The target is a heavy-metal-associated domain-containing protein from Verrucomicrobium.

Target sequence: MKRFAQSLSLLLAAASLPLLGADPVAKGTEYTATVSGIVCASCKAHVTEALKKLPGVTAVEVTKGAEANTQKVTFAASTDTLTKQDAVNALGESASQYQILSLDKTAK

Starting antibody Fv, with heavy (HC) and light (LC) chains each numbered sequentially: VH: QVQLQQSGTELMRPGASVKISCKAFGYTFTDYPMNWMKQRPGQGLDWIGYIFTNNGSTTNNRKFKGKATLTVDRSSSTAYMELSSLTSEDSAVYYCARFDYTDLDFDYWGQGTLVTVSA VL: DIVLTQSPTYLAVSLGQRATISCRASESLLYGDDNYLHWYQQKPGQPPKLLIYRASNLASGIPARFSGSGSRTDFTLTINPVETDDVATYYCQQSYDGSPTFGSGTKLEIK

Co-folded model of the target and the binder:
């Protein structure tokens, strides 16, 4: 009779706790990317906003890179499984301009 | 002590090509992109493009696509710009300028290279 | 492209007086707390020289009588007092987007 599957929706709401945990887990894992192509103010904004699409990322810092003609891009994410390809995917079409050369977990 | 030294005046005919050099002194050449600007009397400054001096990657202003080709020789710390299919519209002073990643400005400029194209 | 409109095109100022040069951008140049608008001085036969970076910061070796102000779309270069060495053309330039553009220039003369 009535929508018996509706009670399962309540269980799904409870099971979404890991997705809500972006804030509690966000402080757990810091990443450092080496990126080329950030040569303007809106370039920084583009990269920053794109990387904020990654799980739990709320702040992105862009500084001079250790390698010539690169920038160091640092952020904390709610997961410790991010890959370089995840960051490339977050950039989308912008990945042709902002090349992610590496992505590593920060040792600290 | 940073200095950018450009090649000398070029007197050219229509249809020719010219290659201008910009040699860097006093800093690590591969740490800063090199930019090129065009200045015609009465028209101000136009950005032509930049080249990443570490790997040779370029981005050109759409206005100069097909006109200007940017290259580098890392062993001599020298950037080059080649202008092809010259016309009188290409008569100008051309500058190289170092790009500062920190402040996003052009902090050092070459002395300029005059190119004159006349029949 | 971001258009930078300078005014006036020509400026004549008496020695010892204040010169004020305006640059208006077609869109905001503000990113974070910084405005990515720079000022250059160009004397005849010389390359441009950086005077002011990020709207209000004095470049190394530039006299304190040069100053910059403004935010977002409206920017001002001030020279006070004007000296004979300041006879030049002044350009604003933006690095907000990936296609740097320059203002059309303001030529300063002593009257």
């Amino acid at each position: 009779m009535k929508r018996f599957a509706q009670s399962l929706s309540l269980l799904l709401a409870a099971a979404s706790l890991p997705l809500l945990g972006a804030d509690p887990v966000a402080k757990g894992t810091e990443y450092t990317a080496t990126v080329s192509g950030i040569v303007c103010a809106s370039c920084k904004a583009h990269v920053t906003e794109a990387l904020k699409k990654l799980p739990g990322v709320t702040a992105v810092e862009v500084t001079k890179g250790a390698e010539a003609n690169t920038q160091k891009v640092t952020f904390a994410a709610s997961t410790d499984t991010l890959t370089k390809q995840d960051a490339v995917n977050a950039l989308g079409e912008s990945a042709s301009q902002y090349q992610i050369l590496s992505l590593d977990k920060t040792a600290k | 002590q940073v200095q950018l030294q450009q090649s000398g005046t070029e007197l050219m005919r229509p249809g020719a090509s010219v290659k201008i050099s910009c040699k860097a002194f006093g800093y690590t050449f591969t740490d800063y992109p090199m930019n090129w600007m065009k200045q015609r009397p009465g028209q101000g400054l136009d950005w032509i493009g930049y080249i990443f001096t570490n790997n040779g990657s370029t981005t050109n202003n759409r206005k100069f696509k097909g006109k200007a080709t940017l290259t580098v020789d890392r062993s001599s710390s020298t950037a080059y710009m080649e202008l092809s299919s010259l016309t009188s519209e290409d008569s100008a002073v051309y500058y190289c300028a170092r790009f500062d990643y920190t402040d996003l400005d052009f902090d050092y400029w070459g002395q300029g290279t005059l190119v004159t194209v006349s029949a | 492209d971001i258009v930078l409109t300078q005014s006036p095109t020509y400026l004549a100022v008496s020695l010892g007086q204040r010169a004020t040069i305006s640059c208006r951008a077609s869109e905001s140049l503000l990113y974070g707390d910084d405005n990515y608008l720079h000022w250059y001085q160009q004397k005849p036969g010389q390359p441009p020289k950086l005077l002011i970076y990020r709207a209000s910061n004095l470049a190394s070796g530039i006299p304190a009588r040069f100053s910059g102000s403004g935010s977002r779309t409206d920017f001002t270069l001030t020279i006070n007092p004007v000296e004979t060495d300041d006879v030049a053309t002044y350009y604003c330039q933006q690095s907000y987007d990936g296609s740097p553009t320059f203002g059309s220039g303001t030529k300063l003369e002593i009257k």

All structures here, and the effect of each sequence change, are predicted rather than measured.

## Variant 1: LC 31 and 96

Changing Y to N at both LC positions 31 and 96 weakens predicted binding. In the starting design, LC Y31 lies against target A41, K44 and A45, and LC Y96 against target A41 and S42. The variant cannot be placed reliably, but asparagine probably covers this helix less well than a broad ring.

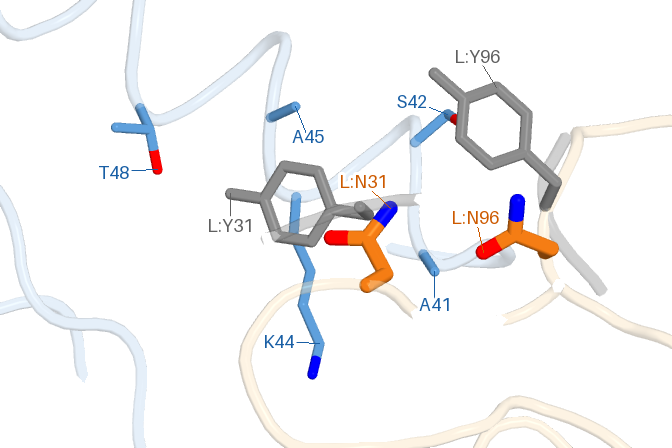
LC Y to N at 31 and 96 near target A41, S42, K44, A45 and T48, with old side chains gray, new ones orange and target residues blue. Only one of the repeated predictions is pictured each time, with dashes for its possible hydrogen bonds; the text follows the consensus of the predictions, so the two can differ.

## Variant 2: HC 104, LC 31 and 97

With L to K at HC position 104, Y to S at LC 31 and D to L at LC 97, the design ranks far worse. HC L104 originally touches target C40 and A41, a nonpolar patch where lysine's charge may be unwelcome. The LC Y31 ring also disappears, and no dependable structure separates the effects.

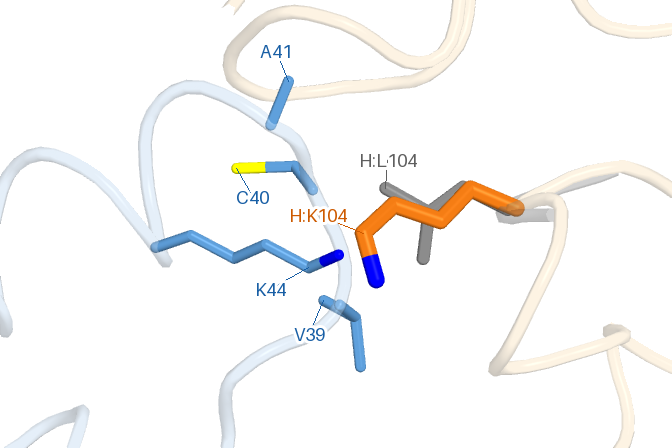
HC L to K at 104, overlaid on the earlier pose beside target V39, C40, A41 and K44.

## Variant 3: HC 101, LC 96 and 97

The calculation disfavors Y to T at HC position 101 combined with Y to V at LC 96 and D to Y at LC 97. HC Y101 had rested on target V39, N69 and Q71, and LC Y96 on the target helix. Shorter, branched side chains may leave gaps, though the new arrangement is uncertain.

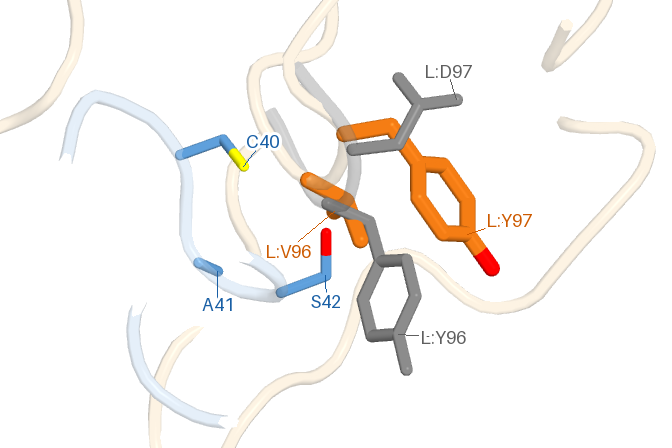
LC Y to V at 96 and D to Y at 97, near target C40, A41 and S42.

## Variant 4: HC 99, LC 36 and 98

Substituting F to Y at HC position 99, Y to V at LC 36 and G to D at LC 98 sends computed binding sharply down. HC F99 normally meets target V39, and LC Y36 meets target A41. The new contacts are unresolved, but added polarity and lost packing could both hurt.

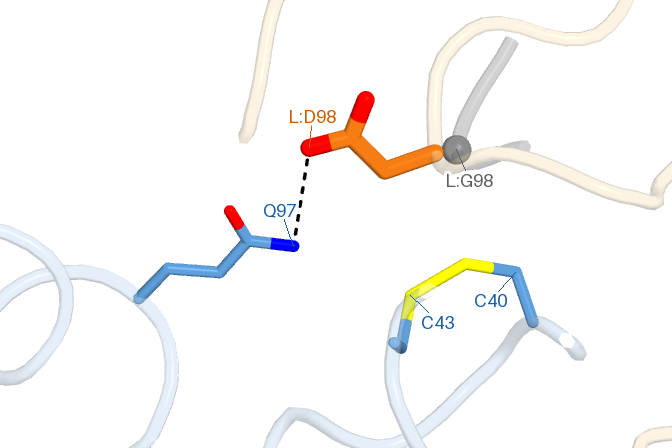
LC G to D at 98, near target C40, C43 and Q97.

## Variant 5: HC 50, LC 95

Y to K at HC position 50 with S to V at LC 95 makes predicted binding much weaker. HC Y50 had pressed against target V39, while LC S95 shared a backbone hydrogen bond with target A41. No trustworthy pose emerges, though lysine seems a poor neighbor for valine. The starting design remains the running best.

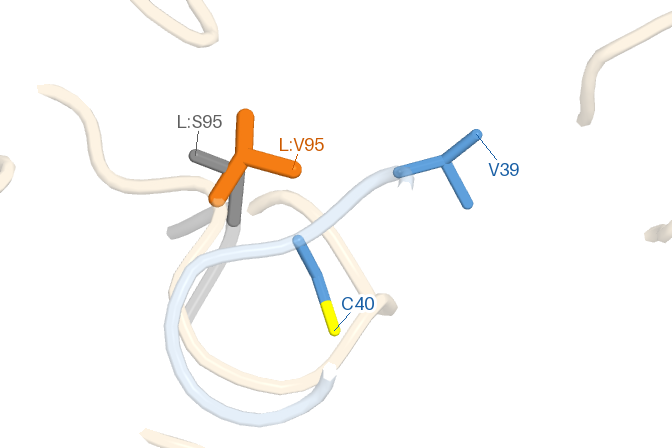
LC S to V at 95, beside target V39 and C40.

## Variant 6: HC 55 and 104

In the HC, N to E at position 55 and L to F at 104 are favored by the calculation. Where leucine touched target C40 and A41, phenylalanine spans I38, V39, C40 and K44, and HC Y101 gains contact with target T70. HC 55 has no consistent partner before or after, so the larger ring is the likelier contributor. Both substitutions carry forward.

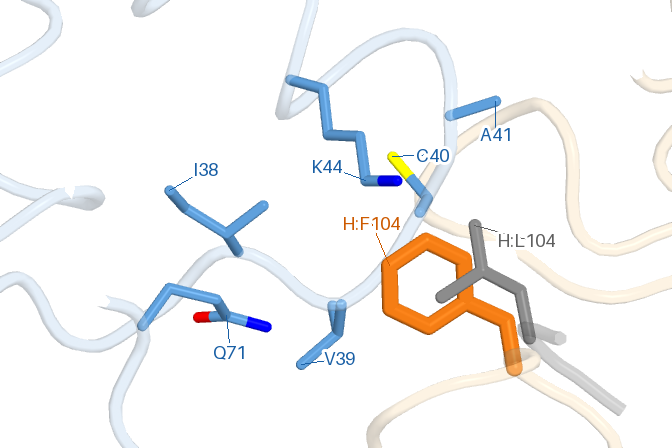
HC L to F at 104, among target I38, V39, C40, A41 and K44.

## Variant 7: HC 101, LC 95 and 97

Y to M at HC position 101, S to M at LC 95 and D to W at LC 97 leave the ranking about the same. HC M101 keeps most of tyrosine's packing but loses its hydrogen bonds to the target backbone at G37, I38 and N69. LC M95 and W97 settle against target C40 and S42, respectively, perhaps compensating. The running best stays.

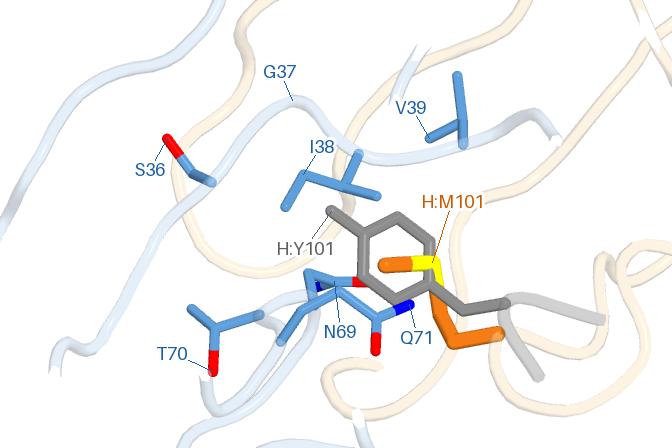
HC Y to M at 101, near target G37, I38, V39, N69, T70 and Q71.

## Variant 8: HC 57, LC 95 and 97

With S to R at HC position 57, S to H at LC 95 and D to E at LC 97, computed binding goes up. Arginine reaches target Q99, where serine had no stable contact. Histidine keeps the backbone bond to target A41, touches C40 and hydrogen-bonds to the V39 backbone.

LC 97 still only grazes the target, and HC N54 loses its bond to target A68. The added reach plausibly outweighs that loss, and this becomes the running best.

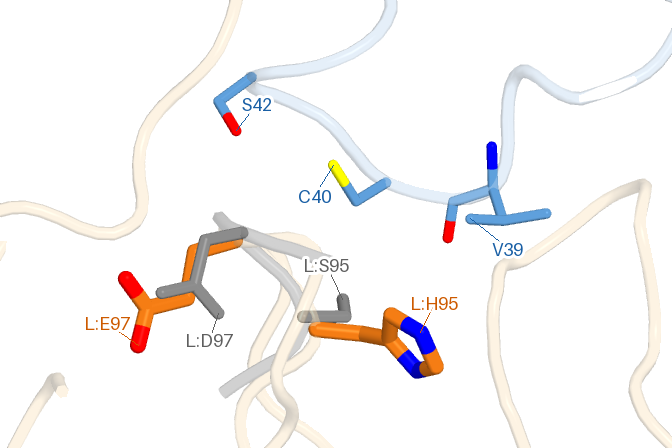
LC S to H at 95 and D to E at 97, near target V39, C40 and S42.

## Variant 9: HC 54 and 105, LC 36

This variant takes N to D at HC position 54, D to S at HC 105 and Y to F at LC 36, and ranks worse. HC D54 still bonds to target N69, and HC 105 remains without a steady partner. LC F36 keeps touching target A41 but lacks the hydroxyl that bonded to K44, one possible cause.

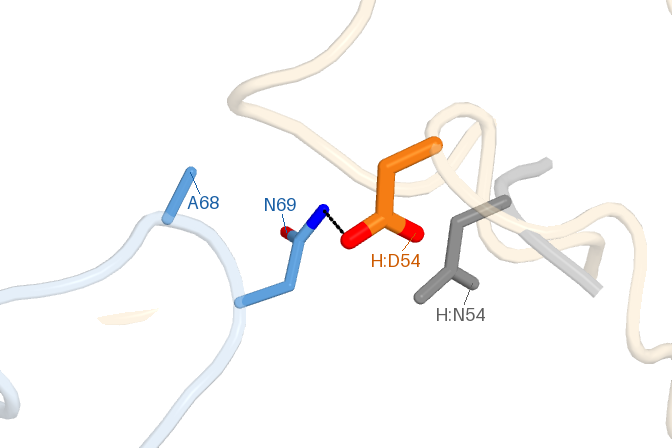
HC N to D at 54, beside target A68 and N69.

## Variant 10: HC 31 and 104, LC 96

D to E at HC position 31, F to L at HC 104 and Y to F at LC 96 give weaker predicted binding. HC 31 and LC 96 keep their contacts. Leucine, however, retains only target C40 from the patch phenylalanine covered, and LC Y36 loses its bond to target K44. This again suggests that the ring at HC 104 matters.

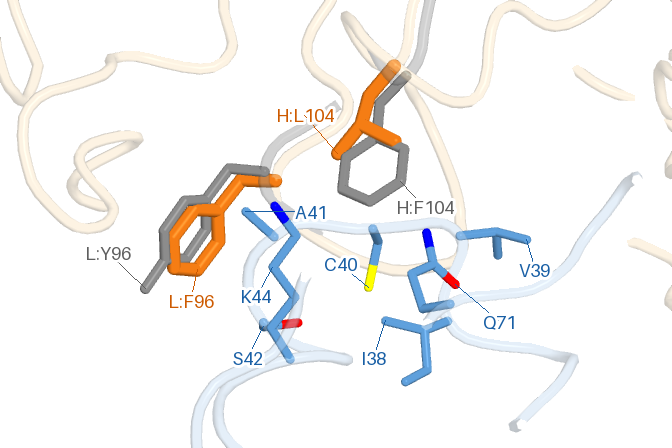
HC F to L at 104 and LC Y to F at 96, around target I38 through S42 and K44.

## Variant 11: HC 54 and 104

Pairing N to D at HC position 54 with F to K at HC 104 is strongly disfavored by the calculation. The complex is too uncertain to read. Both variants with this lysine fare very poorly, suggesting that a charge sits badly against target I38, V39 and C40, perhaps also repelled by K44.

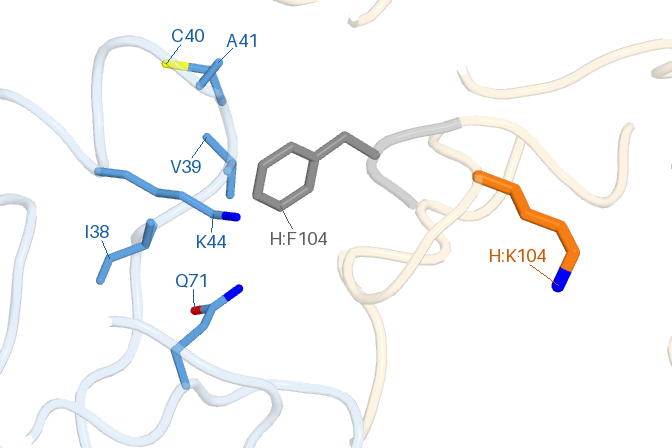
HC F to K at 104, overlaid on the earlier pose near target I38, V39, C40 and K44.

## Variant 12: HC 33, 57 and 99

In the HC, P to V at position 33, R to V at 57 and F to H at 99 lower computed binding steeply. HC 33 loses its packing against target N69, and HC 57 no longer reaches target Q99. Histidine still meets target V39, but its more polar ring may suit that side chain less.

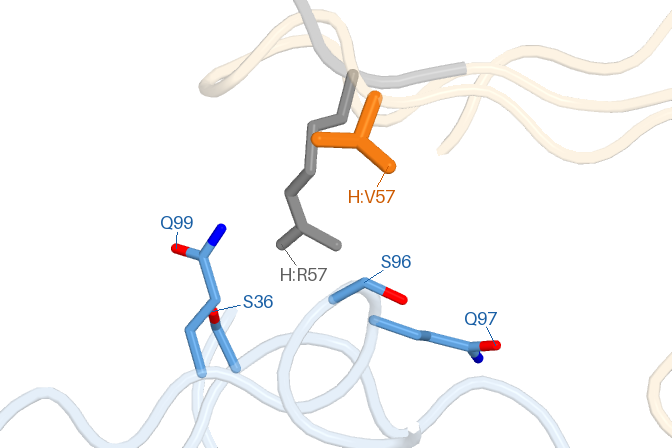
HC R to V at 57, near target S36, S96, Q97 and Q99.

## Variant 13: HC 99, LC 36 and 96

F to P at HC position 99, Y to F at LC 36 and Y to P at LC 96 together rank far worse. LC Y96 had made backbone hydrogen bonds with target A41 and S42. Prolines remove aromatic surface and could distort both binder loops, although no reliable structure confirms this.

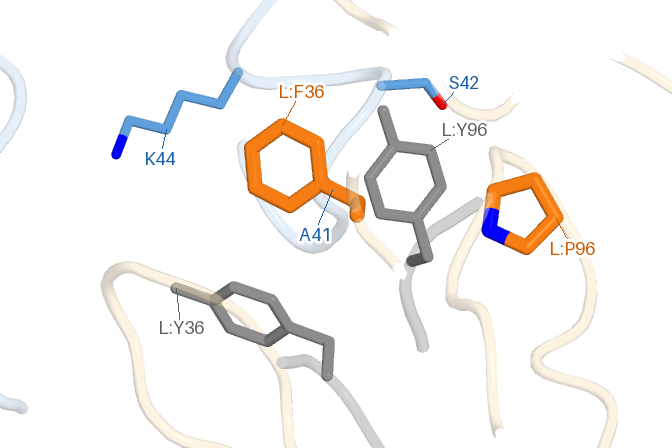
LC Y to P at 96 and Y to F at 36, near target A41, S42 and K44.

## Variant 14: HC 33 and 52, LC 98

After P to A at HC position 33, F to L at HC 52 and G to L at LC 98, predicted binding is stronger. Alanine has the backbone NH that proline lacks, and its backbone now bonds to target N69. LC L98 reaches target Q97, while HC L52 gives up close packing against target G37 and V39.

Elsewhere, HC Y50, E55 and Y101 gain hydrogen bonds to target Q97, S36 and N69, respectively. The credit cannot be divided, and all three substitutions join the running best.

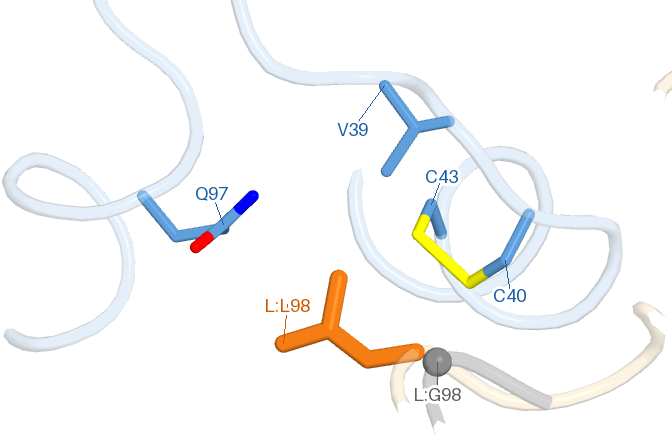
LC G to L at 98, near target V39, C40, C43 and Q97.

## Variant 15: HC 99, LC 31 and 96

F to S at HC position 99, Y to N at LC 31 and Y to E at LC 96 greatly weaken predicted binding. Serine lets go of target V39, asparagine holds only target A41, and glutamate keeps the backbone bonds without the packing. HC T30, A33 and Y101 also lose bonds to target N69, so the missing rings may have steadied the wider interface.

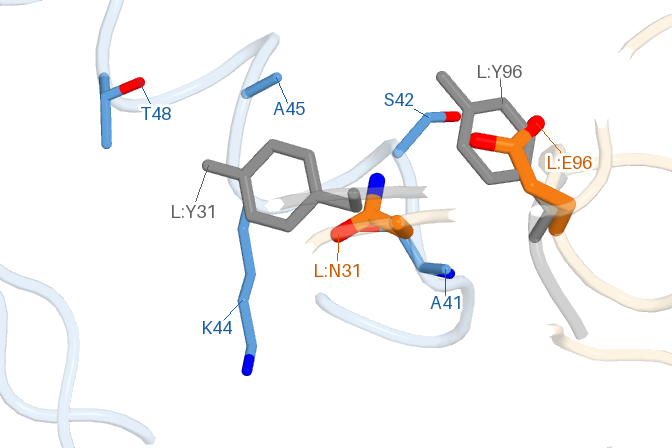
LC Y to E at 96 and Y to N at 31, near target A41, S42, K44 and A45.

## Variant 16: HC 33 and 57

Reverting A to P at HC position 33 and R to S at HC 57 is disfavored by the calculation. Proline touches target N69 without the backbone bond. Serine loses arginine's bonds to target S36 and the S96 and Q97 backbone, along with its Q99 contact. HC E55 and Y101 lose hydrogen bonds too, suggesting an interdependent polar network.

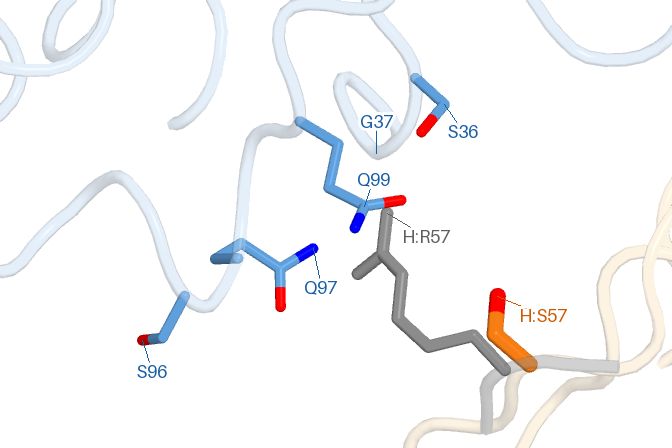
HC R to S at 57, near target S36, G37, S96, Q97 and Q99.

## What this target wants

The best design is variant 14, which also carries the substitutions of variants 6 and 8. It ranks far better than the start, with a moderately confident predicted interface.

Final sequence: VH: QVQLQQSGTELMRPGASVKISCKAFGYTFTDYAMNWMKQRPGQGLDWIGYILTNEGRTTNNRKFKGKATLTVDRSSSTAYMELSSLTSEDSAVYYCARFDYTDFDFDYWGQGTLVTVSA VL: DIVLTQSPTYLAVSLGQRATISCRASESLLYGDDNYLHWYQQKPGQPPKLLIYRASNLASGIPARFSGSGSRTDFTLTINPVETDDVATYYCQQHYELSPTFGSGTKLEIK

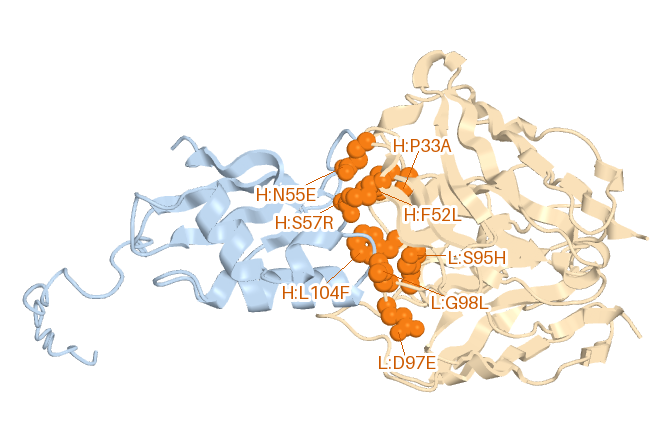
The final complex, with the target pale blue, the binder pale orange and side chains that differ from the start as orange spheres.

The predictions favor aromatic cover over target V39 through A45: HC Y50, F99 and F104 around V39, and LC Y31, Y36 and Y96 along the helix. LC H95 adds a ring that can hydrogen-bond to the target backbone.

Around that core, they favor hydrogen bonds to target N69 from HC N54, Y101 and the backbones of T30 and A33, though methionine at HC 101 is tolerated in one combination. Long polar side chains at HC 55 and 57 reach target S36, and HC R57 and nonpolar LC L98 engage the region around target Q97.

Because substitutions always come in groups, the warnings are inferences: avoid lysine at HC 50 or 104, proline at HC 33 or LC 96, and small or more polar replacements for the core rings.